The target is the bacterial large ribosomal subunit protein uL22.

Target sequence: MAFAVARARYLRIAPRKLRLVADLIRGKTVEEARTMLAYSLKRGAPLLSKVLESAVANAEYVATERNERIDSEEMLVTWITVDEGPTLRRFRPQPRGRATRIRKRSSHVELWLGEAVEAEEGAGVKATR

Starting antibody Fv, each chain numbered sequentially: VH: EVQLQESGPSLVKPSQTLSLTCSVTGDSSKRVLISWIRKFPGNKLEYMGYIFDEEHIGYHPSLKSRISITRDTSKNQYYLQLNSVTTEDTATYYCARDFLLYWGQGTSVTVSS VL: DIVLTQSPATLSVTPGDSVSLSCRASQSVSKDLHWYQQKSHESPRLLIKYISKSLSGIPSRFSGSGSGTDFTLSINSVETEDFGMYFCQQRYTKIMTFGGGTKLEIK

Predicted complex (target, then binder):
């Protein structure tokens, strides 16, 4: 079983918002994930798309280095985690000289790709031990 | 054909360091994720942590101050070190790979005086 | 962090019965919920990943369902080889957690 991983830190989006997009692609093939992210209007979609493509590039690099053929489109998003990053505090000017404190949350994400096919056969008979 | 085998002492005294080795055989030419899991008396499982490479290591927060997971890729061996053990660390210890798809047979460790 | 509560703790059945094992998460784990079986004197074995995706070689009588925080492992027509412990596990966070287990035993 081969894996590839990509990480992006300090993404300027709240973790809860990014997790909603991550949930769309969790367990999907690269092909499905690309499609879902391309048609999503959520702000996290282009951020995760970049991470996904980085993981795909990492997988293809390893395969080339080992003279292995892979079907990167059929690889699965086997694990994706979104962690809270630092929160930046900013001010927004308001009428009459006041300022409103705003919070700019950030996220760290890891995305793991694994080889496909194992689970889709899994309704079958127990083979051995 | 993938096999994992845990090895190490079966008895450790309180305050000592528990050191275990996971030896991986079979399809070992690939980059792998190795996890350590323990099962307490009473059948409770605890995920202890993982290593993929030196930049991707994770530990259970309750163990972070006293756990270390390392590897020697030339020997295809993975190591668990748990410092300052107490009787509460008595458990069966497993190594597993590929998000707990393949498990070793486990090694029983008792912590007592 | 994420607590998985399995119920019942013990389930006594006769071979041929159909059963359901419950796993409830303290917060949403999306689809990152997985099921393991552990028979006496054996290591845990992954049965089902991502709620409902069975692994190769797993008998079709095992199935999973659920979403978000409530999940079920179903065994249709229990066989004698099915007795043992069953654990759910989440991977939604980097610190994976397991449920407390359900023991499936012969009545």
């Amino acid at each position: 079983m081969a894996f590839a991983v990509a990480r992006a830190r300090y993404l300027r989006i709240a973790p809860r918002k990014l997790r909603l997009v991550a949930d769309l692609i969790r367990g999907k093939t690269v092909e499905e994930a690309r499609t879902m992210l391309a048609y999503s209007l959520k702000r996290g979609a282009p951020l995760l798309s970049k991470v996904l493509e980085s993981a795909v590039a990492n997988a293809e690099y390893v395969a080339t280095e080992r003279n292995e053929r892979i079907d990167s489109e059929e690889m699965l998003v086997t694990w994706i985690t979104v962690d809270e990053g630092p929160t930046l505090r900013r001010f927004r000017p308001q009428p009459r000289g006041r300022a409103t404190r705003i919070r700019k949350r950030s996220s760290h994400v890891e995305l793991w790709l694994g080889e496909a096919v194992e689970a889709e056969e899994g309704a079958g008979v127990k083979a051995t031990r | 054909e993938v096999q994992l085998q845990e090895s190490g002492p079966s008895l450790v005294k309180p305050s000592q360091t528990l050191s275990l080795t996971c030896s991986v055989t079979g399809d070992s030419s690939k980059r792998v994720l190795i996890s350590w899991i323990r099962k307490f008396p009473g059948n409770k499982l605890e995920y202890m942590g993982y290593i993929f490479d030196e930049e991707h290591i994770g530990y259970h927060p309750s163990l972070k101050s006293r756990i270390s997971i390392t590897r020697d890729t030339s020997k295809n061996q993975y190591y668990l070190q748990l410092n300052s053990v107490t009787t509460e660390d008595t458990a069966t210890y497993y190594c597993a790979r590929d998000f707990l798809l393949y498990w070793g047979q486990g090694t029983s460790v008792t912590v007592s005086s | 962090d994420i607590v998985l509560t399995q119920s019942p703790a013990t389930l006594s059945v006769t071979p041929g019965d159909s059963v359901s094992l419950s796993c409830r998460a303290s917060q949403s784990v999306s689809k990152d919920l997985h099921w393991y079986q552990q028979k006496s004197h054996e290591s845990p074995r992954l049965l089902i990943k991502y709620i409902s995706k069975s692994l190769s070689g797993i008998p079709s009588r095992f199935s999973g369902s659920g979403s978000g925080t409530d999940f079920t492992l179903s065994i249709n027509s229990v066989e004698t080889e099915d007795f043992g412990m069953y654990f759910c596990q989440q991977r939604y966070t980097k610190i994976m957690t397991f449920g407390g287990g359900t023991k499936l035993e012969i009545k």

Every structure and binding effect described here is predicted by computation rather than measured.

## Candidate 1

What does light-chain I51A, in CDR-L2, do to the starting design?

Prediction: Computed binding goes up, making this the current lead. Neither side chain steadily touches the target. Elsewhere, heavy-chain D98 leaves target M1 and light-chain S30 loses its hydrogen bond to target D23, so the contacts do not explain the gain.

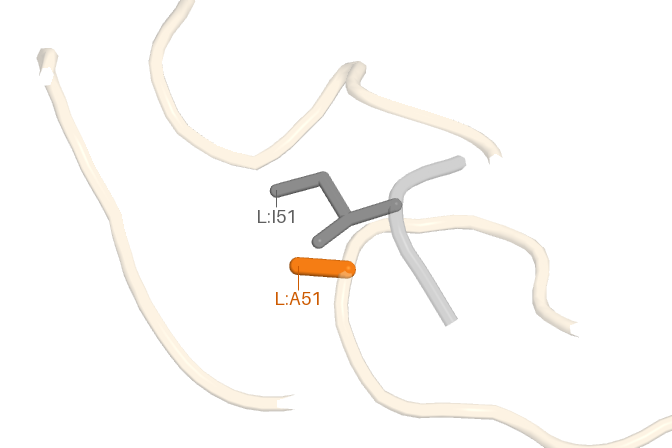
Light-chain I51A has no target residue near enough to draw; close-ups show old side chains gray, new ones orange and target residues blue. Only one of the repeated predictions is pictured each time, with dashes for its possible hydrogen bonds; the text goes by what most predictions agree on, which may be fewer bonds.

## Candidate 2

How does the current lead respond to heavy-chain K30Q with light-chain Y92D?

Prediction: Predicted affinity is far lower, with no reliable binding pose. Heavy-chain K30 only grazes the target, whereas light-chain Y92, in CDR-L3, rests against target R26 and hydrogen-bonds to D23. Aspartate removes the ring and could repel D23, though neither substitution is tested alone.

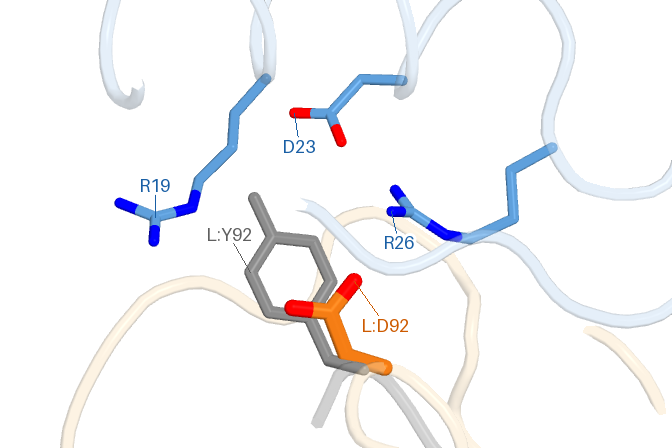
Light-chain Y92D, overlaid on the earlier pose, with target R19, D23 and R26.

## Candidate 3

What follows from light-chain S56H and Y92V?

Prediction: Computed binding goes down sharply, and the model cannot place the antibody with confidence. Light-chain S56 merely brushes target E118 and E121. Valine at 92 is uncharged but lacks tyrosine's reach and hydroxyl, suggesting that losing tyrosine matters in itself, although S56H may contribute.

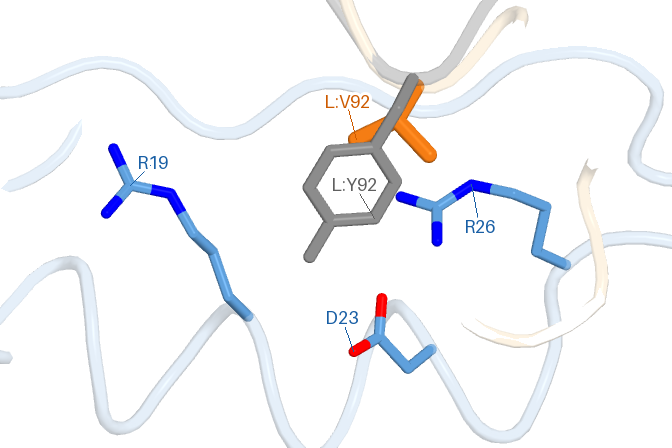
Light-chain Y92V beside target R19, D23 and R26.

## Candidate 4

What is the effect of heavy-chain Y102D, in CDR-H3?

Prediction: Predicted affinity is much lower. Neither residue has a lasting target contact, yet the pose shifts. Heavy-chain Y50 loses target W79 and light-chain D32 loses packing against target R26, while new contacts form with target L76, E115 and R129. The tyrosine may support the loop's shape.

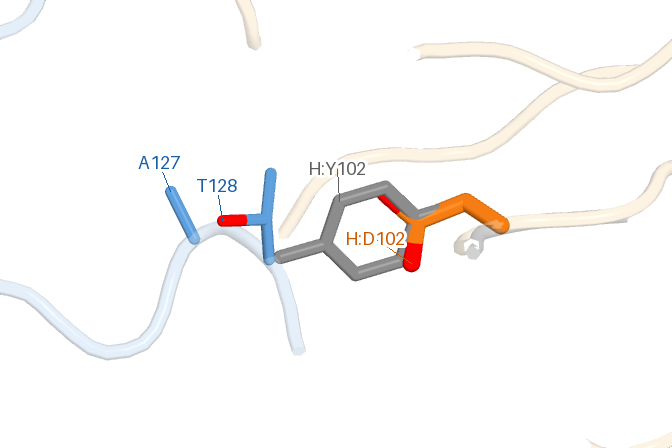
Heavy-chain Y102D near target A127 and T128, with the old binder overlaid on the new pose.

## Candidate 5

How do light-chain Y50P and Y92D fare together?

Prediction: Computed binding goes down steeply, leaving no dependable pose. Light-chain Y50, in CDR-L2, lies against target G27 and hydrogen-bonds to the T78 backbone. Proline cannot donate that bond and may distort the loop. Y92's contacts with target D23 and R26 are also at stake, so the two effects cannot be separated.

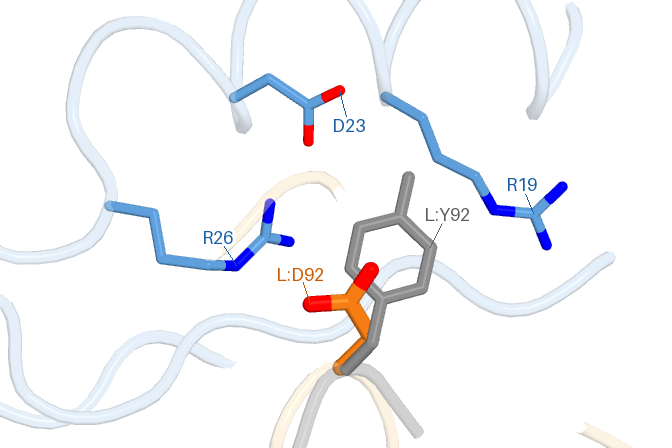
Light-chain Y92D, superimposed on the earlier pose, near target R19, D23 and R26.

## Candidate 6

What happens with heavy-chain L33A, in CDR-H1?

Prediction: Predicted affinity is far lower. Alanine still touches target W112, but heavy-chain H56 no longer does, and light-chain K53 approaches the like-charged target K28. Leucine's larger hydrophobic side chain probably fills space beside the tryptophan that a methyl group cannot.

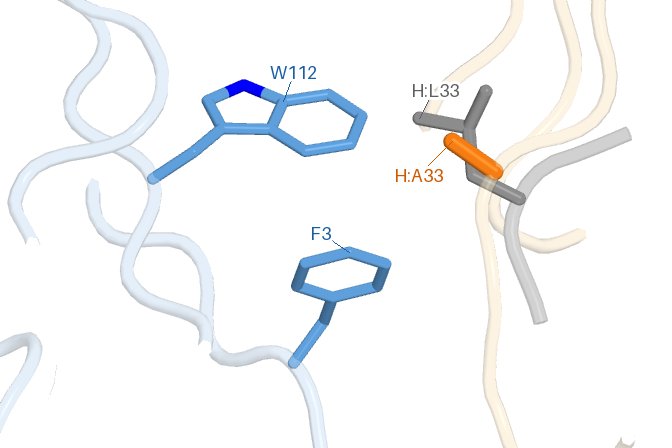
Heavy-chain L33A with target F3 and W112.

## Candidate 7

What comes of combining heavy-chain R31Y with light-chain R91E and K94D?

Prediction: Computed binding goes down by a wide margin, and no trustworthy pose emerges. In the current lead, heavy-chain R31 skims the target, light-chain R91 hydrogen-bonds through its backbone to target W79, and light-chain K94 forms salt bridges with target D83 and E110. Reversing both CDR-L3 charges near these acids plausibly causes repulsion, but no substitution is isolated.

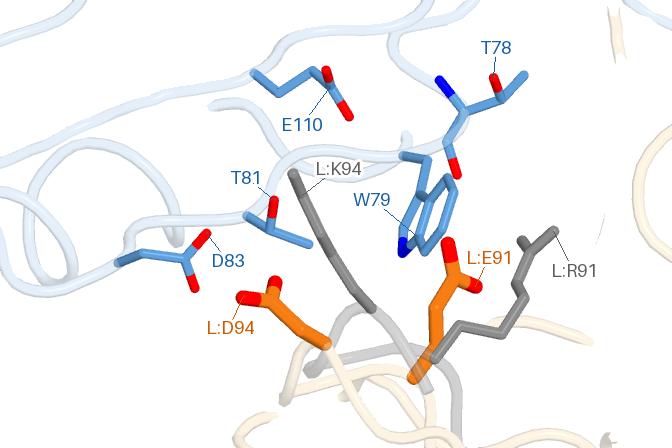
Light-chain K94D and R91E, overlaid on the earlier pose, with target T78, W79, D83 and E110.

## Candidate 8

How does light-chain D32Q, in CDR-L1, compare with the current lead?

Prediction: Predicted affinity is lower. The aspartate's salt bridge to target R26 gives way to a glutamine hydrogen bond with the target T78 backbone. The pose shifts, and heavy-chain E55 gains a salt bridge to target R7 while heavy-chain F99 loses target W112. The charge pair with R26 appears to help position the antibody.

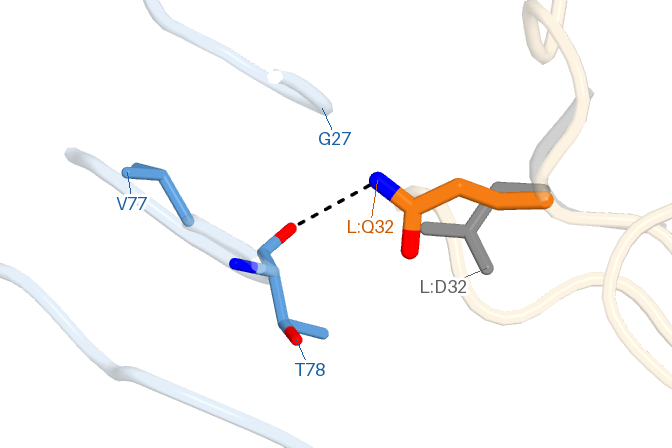
Light-chain D32Q with target G27, V77 and T78, the old binder overlaid on the new pose.

## Candidate 9

What do heavy-chain S29N, R31Y and H56Y do together?

Prediction: Computed binding goes up, and this becomes the current lead. Where arginine made only glancing contact, heavy-chain Y31 packs against the target's helical V62, E65 and R66 and forms a backbone-to-backbone hydrogen bond with F3. Heavy-chain Y56 keeps histidine's contacts with target V5 and W112 and adds R7 and E110. Heavy-chain N29 has no steady contact here, while light-chain R91 gains a hydrogen bond to the target T78 backbone. Broader aromatic coverage may explain the gain, but the credit belongs to the set.

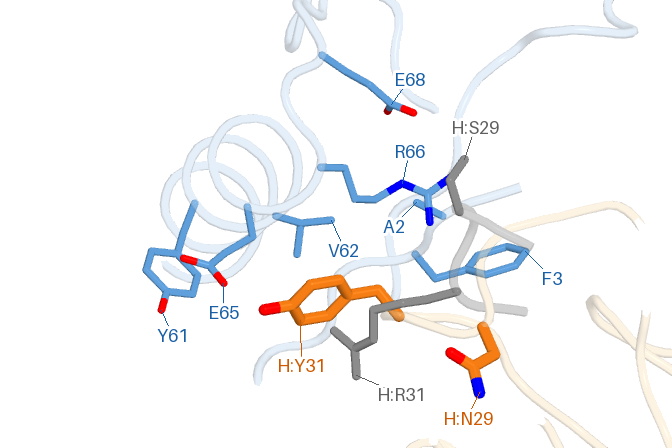
Heavy-chain R31Y and S29N near target F3, V62, E65 and R66.

## Candidate 10

What results from heavy-chain S28T and F52Y?

Prediction: Predicted affinity is higher, so both substitutions join the current lead. Heavy-chain Y52, in CDR-H2, retains phenylalanine's packing against target F3, V5 and W112 and adds a hydrogen bond to the F3 backbone. The pose shifts, bringing heavy-chain L33 against target W79. Heavy-chain T28 makes no lasting contact, so the new hydroxyl at 52 is the likelier cause, though it is not tested alone.

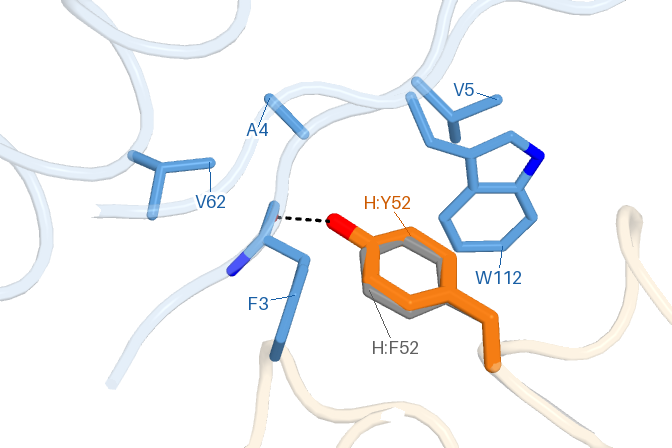
Heavy-chain F52Y among target F3, V5 and W112.

## Candidate 11

How does the pairing of heavy-chain E55D and light-chain R91G turn out?

Prediction: Computed binding goes down sharply. Both positions keep their backbone hydrogen bonds, to target R7 and W79 respectively. Glycine, however, loses arginine's bond to the target T78 backbone, and light-chain Y92 leaves target R19. The missing side chain and a looser CDR-L3 may be responsible, but E55D cannot be excluded.

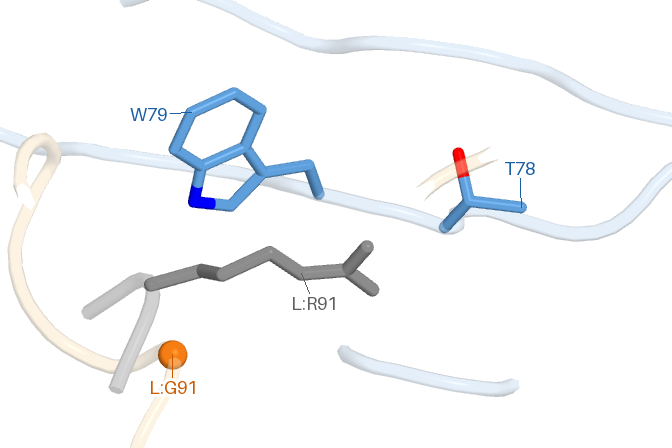
Light-chain R91G beside target T78 and W79.

## Candidate 12

What do heavy-chain Y31W and V32A change?

Prediction: Predicted affinity is lower. Tryptophan still covers target V62, E65 and R66, but tyrosine's hydrogen bonds to E65 and the F3 backbone are gone. Heavy-chain position 32 loses its faint contacts with target M1 and F3, and heavy-chain L33 leaves target W79. This site may need a hydroxyl more than a larger ring, though V32A could also unsettle CDR-H1.

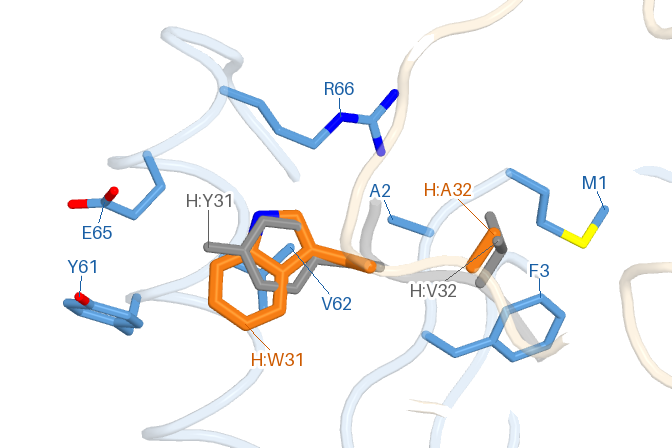
Heavy-chain Y31W and V32A with target M1, F3, V62, E65 and R66.

## Candidate 13

What does heavy-chain Y56I, in CDR-H2, do?

Prediction: Computed binding goes down a long way. Isoleucine touches the same target residues, V5, R7, E110 and W112, but the pose shifts. Heavy-chain Y31 loses packing against target E65, and light-chain R91 and Y92 lose target T78 and R19. A flat ring may seat better on these strands than a branched side chain.

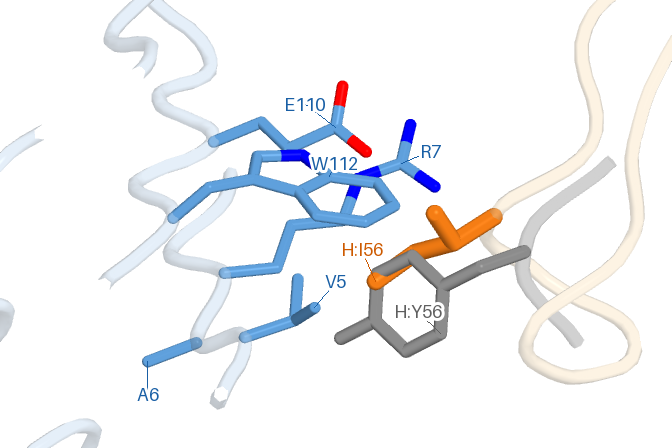
Heavy-chain Y56I against target V5, R7, E110 and W112.

## Candidate 14

How do heavy-chain Y56W and D98E with light-chain R91E compare?

Prediction: Predicted affinity is much lower, and the pose is uncertain. Tryptophan may crowd heavy-chain Y56's site, glutamate lengthens heavy-chain D98 beside target F3, and light-chain R91E removes the side chain that bonds to target T78. Any of these could contribute.

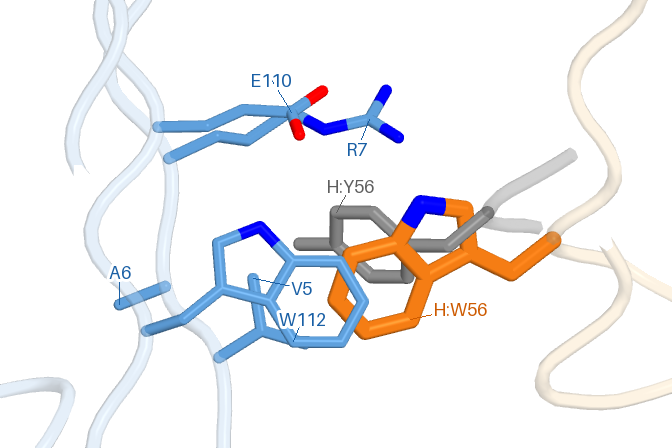
Heavy-chain Y56W, overlaid on the earlier pose, with target V5, R7, E110 and W112.

## Candidate 15

What is the outcome of heavy-chain F99W, in CDR-H3?

Prediction: Computed binding goes down steeply. Tryptophan keeps target W79 and W112 and gains a hydrogen bond to T78, but loses F3. Heavy-chain L33 also leaves target W79, and light-chain Y92 leaves target R19. The larger ring probably disrupts a closely fitted aromatic cluster.

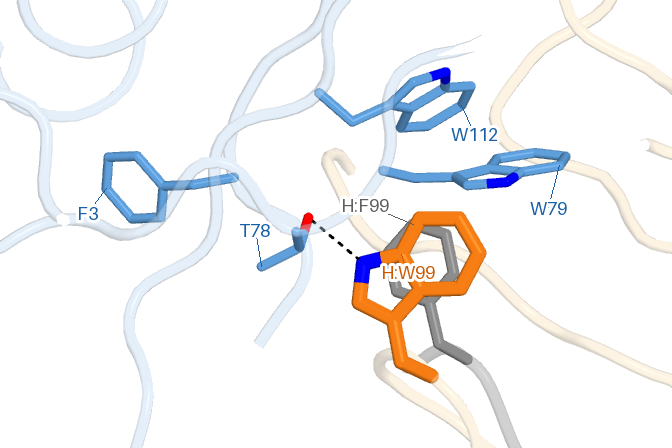
Heavy-chain F99W among target F3, T78, W79 and W112.

## The final design

Candidate 10 is the best overall, with a confidently modelled interface and far higher predicted affinity than the start. It carries light-chain I51A and heavy-chain S28T, S29N, R31Y, F52Y and H56Y.

Final sequence: VH: EVQLQESGPSLVKPSQTLSLTCSVTGDTNKYVLISWIRKFPGNKLEYMGYIYDEEYIGYHPSLKSRISITRDTSKNQYYLQLNSVTTEDTATYYCARDFLLYWGQGTSVTVSS VL: DIVLTQSPATLSVTPGDSVSLSCRASQSVSKDLHWYQQKSHESPRLLIKYASKSLSGIPSRFSGSGSGTDFTLSINSVETEDFGMYFCQQRYTKIMTFGGGTKLEIK

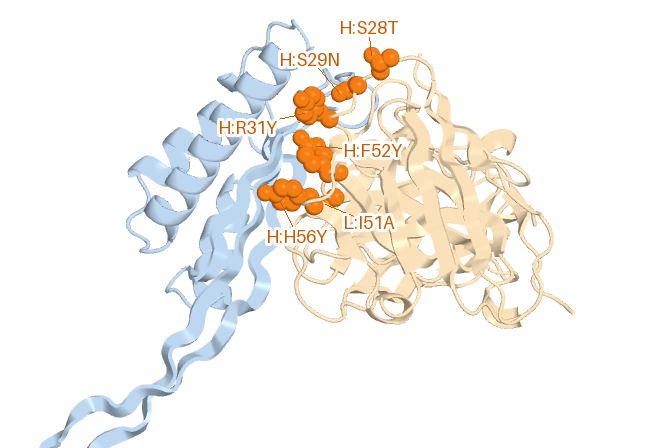
The final complex, with the target pale blue, the binder pale orange and side chains differing from the start as orange spheres.

The predictions favor close hydrophobic packing around target F3, V5, W79 and W112, supplied by heavy-chain L33 and F99 and tyrosines at heavy-chain 50, 52 and 56. Tyrosine suits heavy-chain 31 and 52, where packing combines with hydrogen bonds to target E65 and the F3 backbone. In the final model, heavy-chain N29 also hydrogen-bonds to target M1 and R66.

On the light chain, they favor an acid at 32 for target R26, a base at 94 for target D83 and E110, Y92 beside target R19, D23 and R26, and Y50 and R91 bonding to the target T78 backbone. Only position 32 among these is tested alone.

The predictions argue against shrinking heavy-chain L33, enlarging F99, swapping Y56 for isoleucine or making Y102 acidic, and, less directly, against adding acids to CDR-L3. A new hydrogen bond seems to help little when it displaces the surrounding packing.